Designing a minibinder for a Minwuia PAS domain-containing protein

The target is a PAS domain-containing protein from Minwuia, or possibly one domain of it: MSLEVYRDPSDRDLKDPRLLRLRRYWHGLRQDGRLPSRDQVDPADLVPVLPVMFLIDVLAPGGYRYRLVGTDVVAGMGYDMTGQLVSRAYAGPDWNEVRKDYEFVIQDRRPCLTVNDVVLKPARLRKVYRRLLLPLASDGENVDVLMGAVVFVL

The minibinder starts from this sequence of 64 residues: MSKKEEFRQIVQKILIPHFGEKATNRFIELGYKGLTDEEIEKAIQEYKKGELTAGKILALLKNK

Structure prediction before any mutation:
Amino acid sequence: MSLEVYRDPSDRDLKDPRLLRLRRYWHGLRQDGRLPSRDQVDPADLVPVLPVMFLIDVLAPGGYRYRLVGTDVVAGMGYDMTGQLVSRAYAGPDWNEVRKDYEFVIQDRRPCLTVNDVVLKPARLRKVYRRLLLPLASDGENVDVLMGAVVFVL
Amino acid sequence: MSKKEEFRQIVQKILIPHFGEKATNRFIELGYKGLTDEEIEKAIQEYKKGELTAGKILALLKNK
């Protein structure tokens, strides 16, 4: 379940310096209100964020797939989900809530920060995390990649 | 081909689809000279097993 949801979060909402750095980096790539593209993202600019970072492909029509998952995310999830559908990481009820945050970011083209308390598969471990989602669009408008970071609280 | 050159090609193959050639090569230059022969050999073996991901490569190179 989502314990806290921040649509278009402030710097104070982000709390963790890695989330703040990623949001500021994303904002700095925007031009004229257009979304950044994935090919503008340079990992050399994000070194302290890379372990908690992920990239997700927005598939038409139907799903979200992990394209890149940082090693701290893998450790917190308990397995390497690279290449899998995001929906497979969650129990069904938790996915129903998490999906809404993905839909908001895609439809509204704005950042979303959540604090989630979920059961993660396959180990069925309960985890609490802070997650930032940021929209990317190769054409500046239609979101085709989600860039984010996740920090586990528990 | 040396193991160091072989692994550079592996890194490019895996990372270029994510970040493009320019950003990939820039990131390689940050950490590549700091890689040990043991790290390179381990990573090549992981690659041969299908276990080397972009995330693992980023972690390996960022800690030069």

All structures and binding effects described here are computed, and it would take experiments to confirm them.

What happens with Leu30→Ala, in the binder's second helix? The modelled interaction gets weaker. Leu30 rests against the target's Ala44, and with alanine in its place the binder has no reliably predicted position on the target. The shorter side chain probably cannot reach far enough to keep this nonpolar contact. The starting design remains the parent sequence, the one on which new swaps are made.

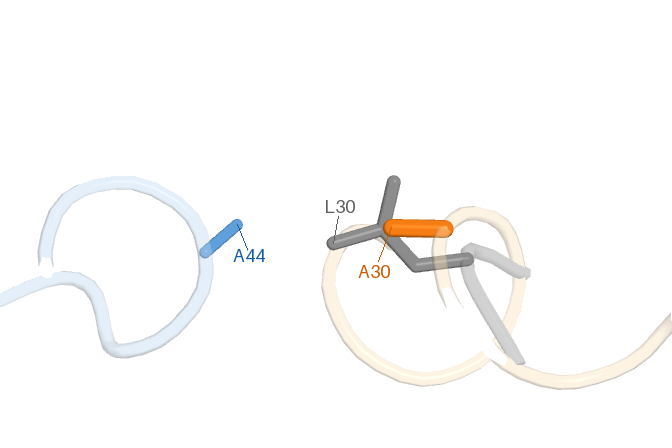
Leu30→Ala beside target Ala44, with the old side chain in gray, the new one in orange and the target in blue. Dashes in these pictures mark polar contacts in a single prediction; only those that persist from model to model count as bonds in the text.

Does Arg26→Lys, which keeps a positive charge on the same helix, make a difference? Yes, the modelled interaction becomes much weaker. Arg26 lies against the target's Asp42 and Ala44 and forms salt bridges with Asp42 and Asp45. The lysine variant cannot be placed with confidence, which suggests that charge alone is not enough. Arginine's broad guanidinium group may span the two carboxylates in a way that lysine's single amino group cannot.

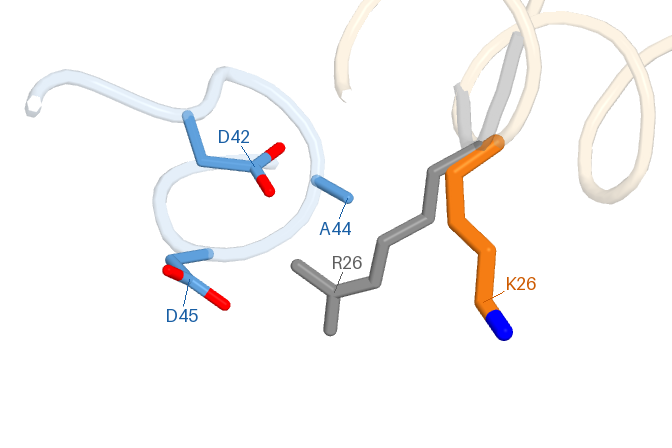
Arg26→Lys, with the variant laid onto the parent's pose near target Asp42, Ala44 and Asp45.

How does Ala23→Val fare, one turn earlier in that helix? It greatly weakens the modelled interaction. The methyl group of binder Ala23 sits against Asp42, in a target loop, and the valine variant finds no convincing fit. A likely reading is that the surfaces come too close here to admit a larger side chain.

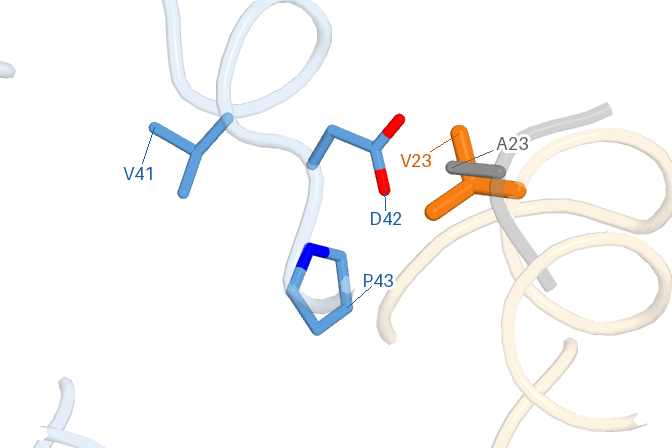
Ala23→Val with target Val41, Asp42 and Pro43.

What about Phe19→Leu, in the binder's first helix? The modelled interaction comes out far weaker. Phe19 touches a nonpolar patch formed by the target's Val41, Pro43 and Leu68, while the variant's placement is too uncertain to read contacts from. Leucine is also hydrophobic, but it may cover this patch less fully than a wide aromatic ring does.

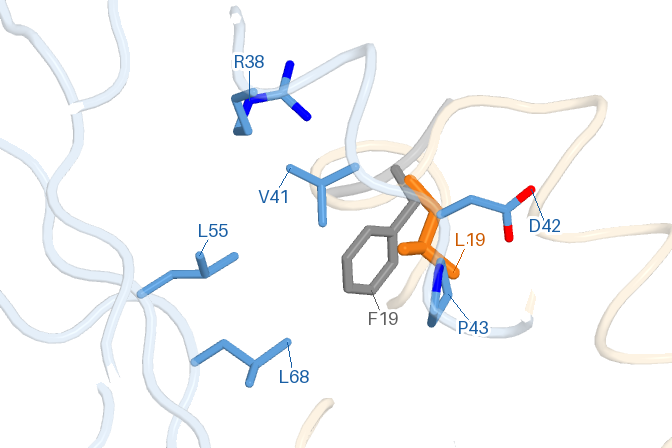
Phe19→Leu, overlaid on the parent's pose among target residues including Val41, Pro43 and Leu68.

In the binder's fourth helix, what does Gly55→Ser do? This swap weakens the modelled interaction. Gly55 only grazes the target's Leu68, Val69 and Thr71, and no dependable arrangement emerges with serine. Glycine's lack of a side chain may be what lets this helix lie close to the target, so a residue with little contact can still matter.

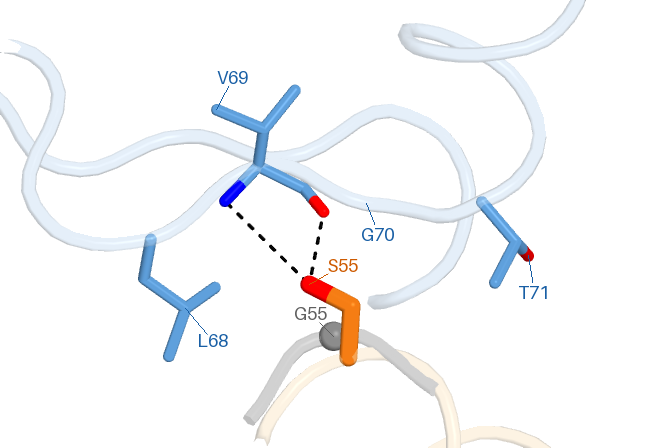
Gly55→Ser next to target Leu68, Val69, Gly70 and Thr71.

What follows from Lys62→Arg, in the loop near the binder's end? The modelled interaction gets stronger. Lys62 leans on the target's Val47 and Pro51. Arginine keeps both contacts, reaches Leu50 as well, and donates a hydrogen bond to the backbone of Val47.

Elsewhere, binder Pro17 loses its backbone hydrogen bond to target Arg67, and binder His18 loses touch with target Leu68. The reach and hydrogen bonding of the guanidinium group appear to outweigh those losses. This variant becomes the parent sequence, so Arg62 is carried forward.

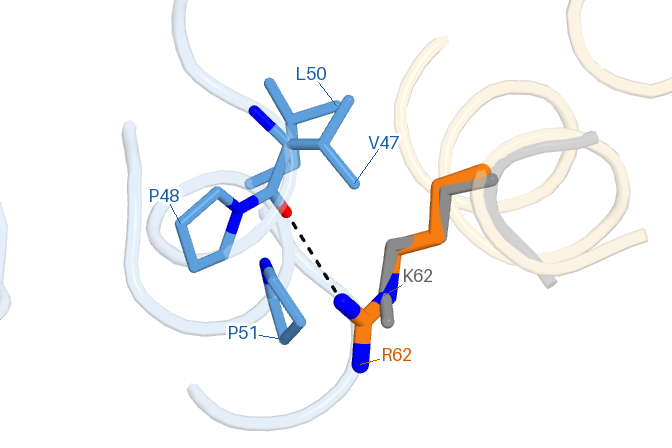
Lys62→Arg with target Val47, Pro48, Leu50 and Pro51.

How does the new parent respond to Ala54→Val, in the fourth helix? Its modelled interaction gets much weaker. Binder Ala54 meets Leu68 on a target strand, and with valine the prediction no longer settles on a trustworthy complex. Extra hydrophobic surface might seem to suit a leucine neighbour, but the additional methyl groups probably crowd a contact that is already snug.

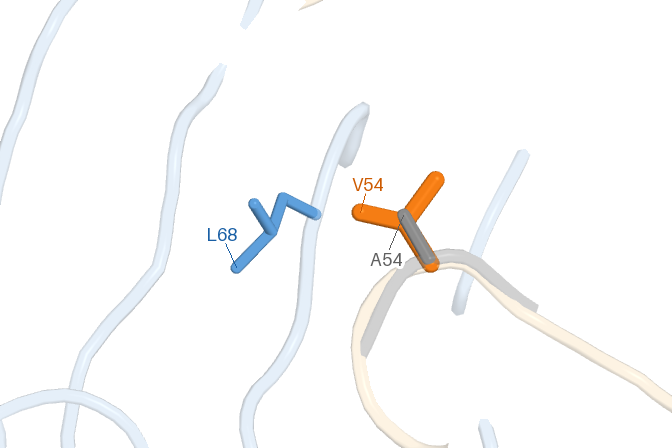
Ala54→Val beside target Leu68.

Does Gln12→Arg, in the first helix, change anything? It leaves the modelled interaction weaker. Neither glutamine nor arginine makes a lasting contact with the target from this position, so the contacts do not explain the result. The parent sequence keeps Gln12.

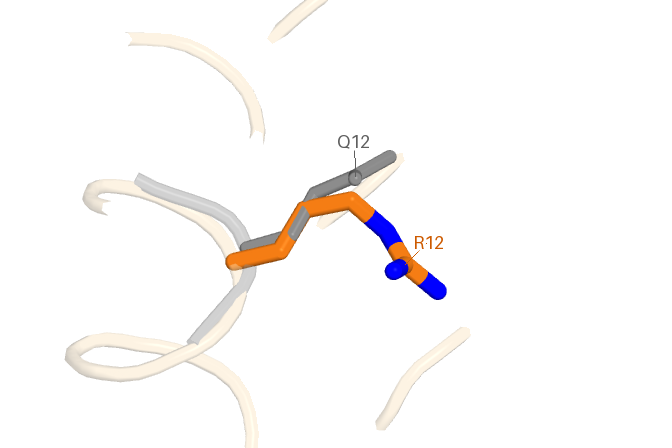
Gln12→Arg, with no target residue near enough to be drawn.

And Gln45→Glu, in the binder's third helix? The modelled interaction stays about the same. The position has no steady partner on the target before or after the swap, and it seems to tolerate a negative charge on a side chain of similar shape. The swap is not carried forward.

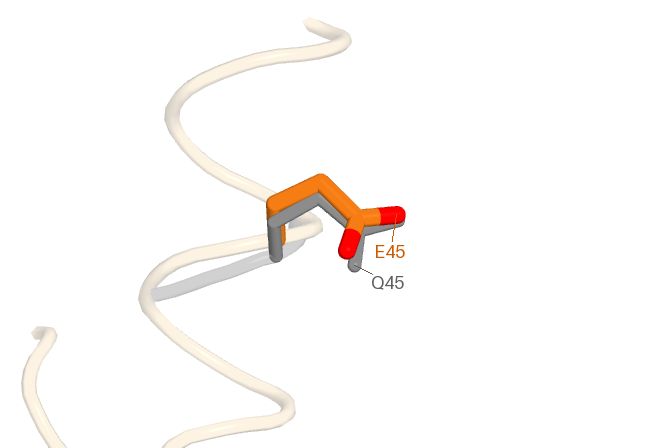
Gln45→Glu, with no target residue within drawing range.

What is the effect of Gly55→Phe, which puts an aromatic ring on the fourth helix? The modelled interaction weakens sharply. Where glycine just brushes the target's Leu68, Val69 and Thr71, phenylalanine leaves the binder without a credible placement. The loss is larger than with serine, as would be expected if space is short and a bigger side chain pushes the helix further away.

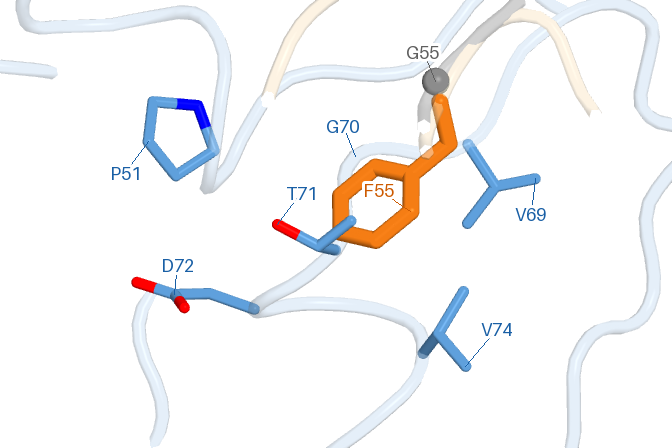
Gly55→Phe, superimposed on the parent's pose near target residues including Val69, Gly70, Thr71 and Asp72.

What does the same ring do next door, as Ala54→Phe? The result is a far weaker modelled interaction. Alanine's compact contact with target Leu68 gives way to a complex whose geometry is uncertain. Valine and phenylalanine differ in shape yet both do badly, which points to size as the likely limit at this position.

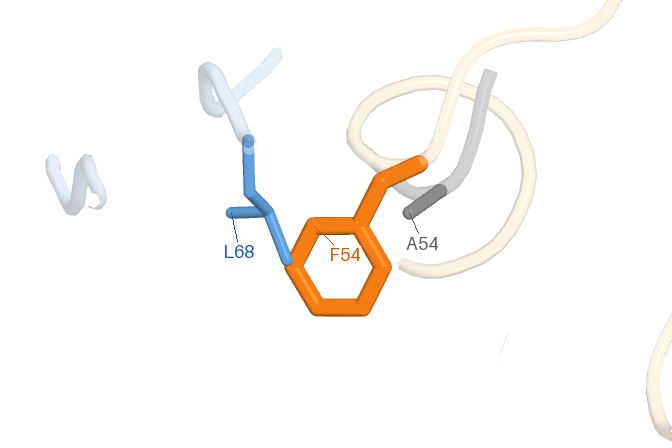
Ala54→Phe, with the variant set onto the parent's pose beside target Leu68.

Back on the second helix, how does the charge reversal Arg26→Glu turn out? The modelled interaction is much weaker. Arg26 pairs with the target's Asp42 and Asp45, whereas glutamate would bring a third negative charge to that spot. The variant has no well-defined pose, but lost salt bridges and added repulsion are plausible causes.

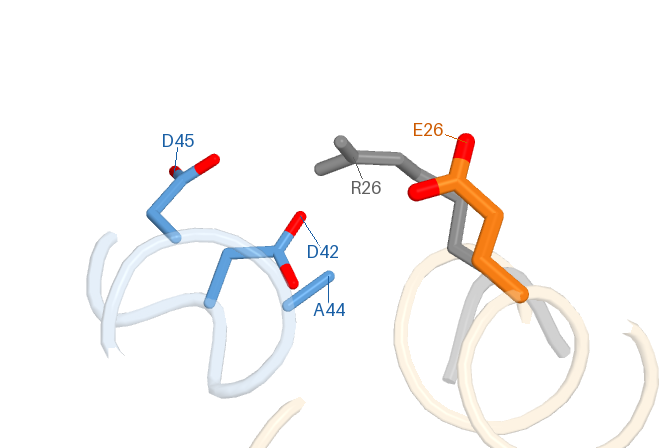
Arg26→Glu, laid onto the parent's pose with target Asp42, Ala44 and Asp45.

Further along that helix, what comes of Gly31→Leu? The modelled interaction gets much stronger. Neither residue is in steady contact with the target, so direct contacts do not account for the gain. Leucine favors a helix far more than glycine does, and it may steady the segment carrying the binder's Arg26, Phe27 and Leu30, or improve packing within the binder.

The interface also shifts at a distance. Binder His18 regains its contact with target Leu68, and binder Arg62 forms a salt bridge with target Asp72 while giving up both its packing and its hydrogen bond with Val47. A contact between binder Thr53 and target Thr82 disappears too. The parent sequence now carries both Leu31 and Arg62.

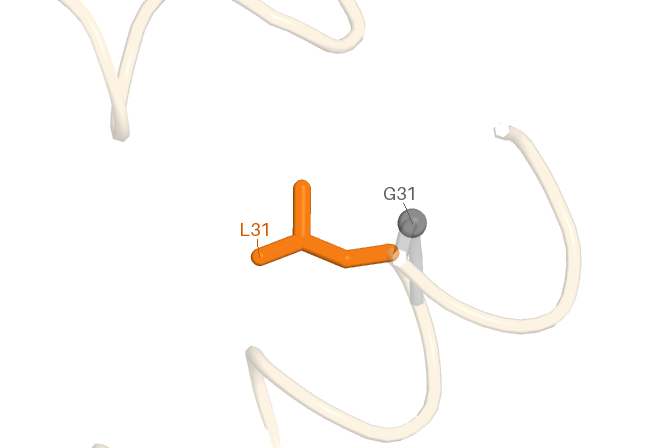
Gly31→Leu, with no target residue close enough to appear.

On this parent, where does Ala23→Glu lead? It leads to a much weaker modelled interaction. Alanine fits against target Asp42, and the glutamate variant cannot be positioned reliably. Repulsion between the carboxylates may contribute, but uncharged valine is also very costly here, so crowding is the simpler explanation for both swaps.

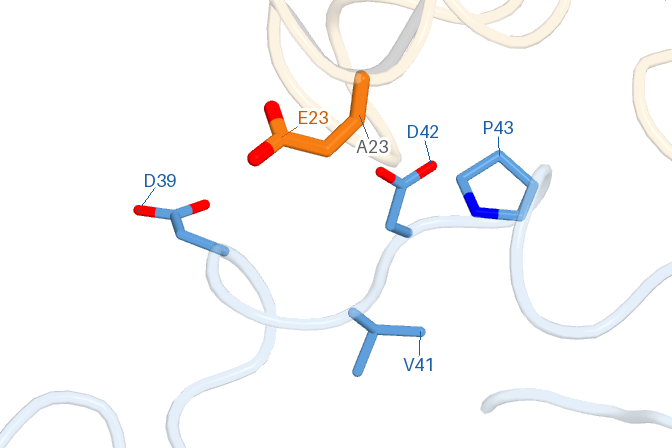
Ala23→Glu with target Asp39, Val41, Asp42 and Pro43.

How does Phe19→Leu behave now that Leu31 and Arg62 are present? The modelled interaction gets weaker, though the drop is smaller than in the starting design. In this parent, Phe19 touches the target's Pro43 and Leu68. Leucine keeps Leu68 and makes a backbone hydrogen bond to target Arg38, but it misses Pro43.

Binder His18 gains a backbone hydrogen bond to target Arg67, while binder Ala23 comes away from target Asp42. The new hydrogen bonds apparently do not make up for the looser packing against the target loop and the proline that follows it.

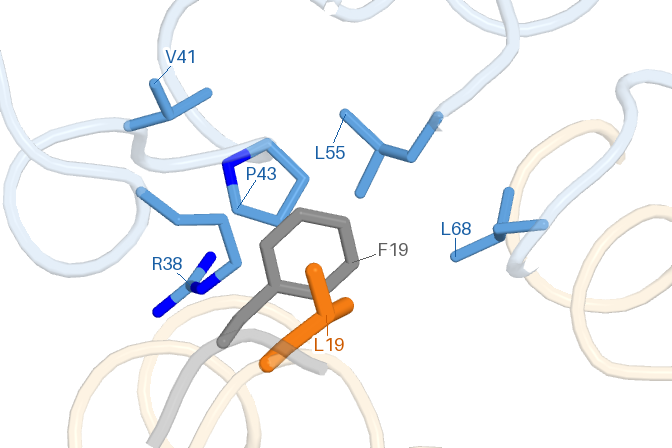
Phe19→Leu among target Arg38, Val41, Pro43, Leu55 and Leu68.

What if the second helix takes Arg26→Met, a long but uncharged replacement? The modelled interaction becomes far weaker. Methionine holds no steady contact with the target, so the salt bridges to Asp42 and Asp45 vanish along with the packing against Asp42 and Ala44. Taken with lysine and glutamate, this suggests that the site needs both the charge and the shape of arginine.

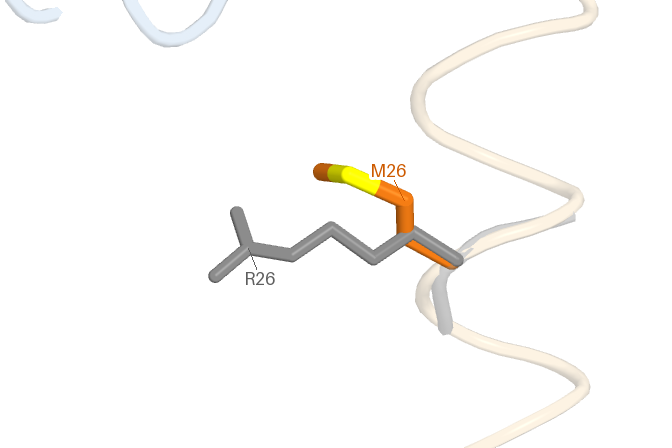
Arg26→Met, with the parent binder laid onto the variant's pose and no target residue near enough to show.

How does the flexible side chain introduced by Phe19→Met perform in the first helix? It makes the modelled interaction much weaker. Methionine keeps target Pro43 but loses Leu68, the reverse of what leucine does. Binder His18 also stops packing against the target's Arg67 and Leu68, and binder Ala23 parts from Asp42. Of the three residues compared at position 19, only phenylalanine spans Pro43 and Leu68, which may help to seat its neighbours as well.

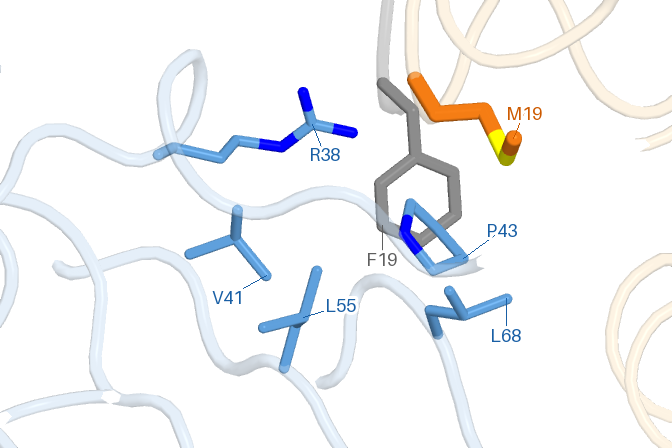
Phe19→Met with target Arg38, Val41, Pro43, Leu55 and Leu68.

The best design overall combines Gly31→Leu and Lys62→Arg. Its complex is predicted with confidence, and its modelled interaction is much stronger than that of the starting design. Its sequence is: MSKKEEFRQIVQKILIPHFGEKATNRFIELLYKGLTDEEIEKAIQEYKKGELTAGKILALLRNK

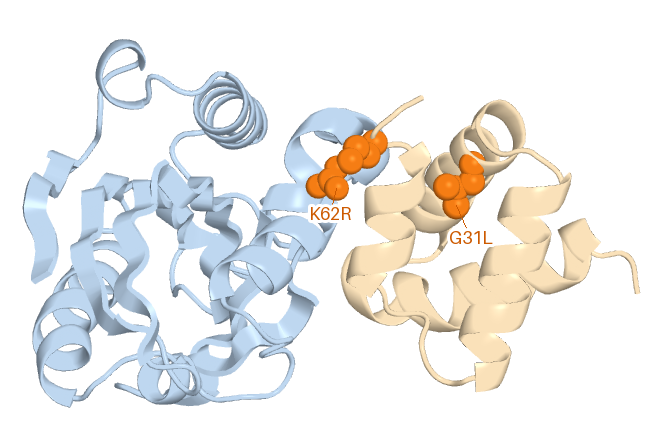
The whole final complex, with the target in pale blue, the binder in pale orange and the side chains from Gly31→Leu and Lys62→Arg as orange spheres.

The predictions favor a binder that covers the target's nonpolar Pro43, Ala44, Leu50 and Leu68 with well-fitted hydrophobic side chains. Phenylalanine is preferred over leucine or methionine at binder position 19, and leucine over alanine at position 30. The binder's Phe27 and Leu58 share this surface. In the final model, its Pro17 and His18 add backbone hydrogen bonds to target Arg67 and Arg38 respectively, and its Lys56 and Ala59 rest on target Thr71, although no swap tests these six residues.

Around that patch, the predictions favor arginine over lysine in two places. Binder Arg26 bridges the target's Asp42 and Asp45, while binder Arg62 lies against target Pro51 and, in the final design, pairs with Asp72. They also favor leucine over glycine at binder position 31, possibly because it supports the helix that presents several contact residues.

The changes to avoid, as modelled, are added bulk at the binder's Ala23, Ala54 and Gly55, replacement of Arg26, loss of the ring at Phe19, and arginine at position 12. Where the binder's helices run close to this target, the predictions favor keeping the side chains small.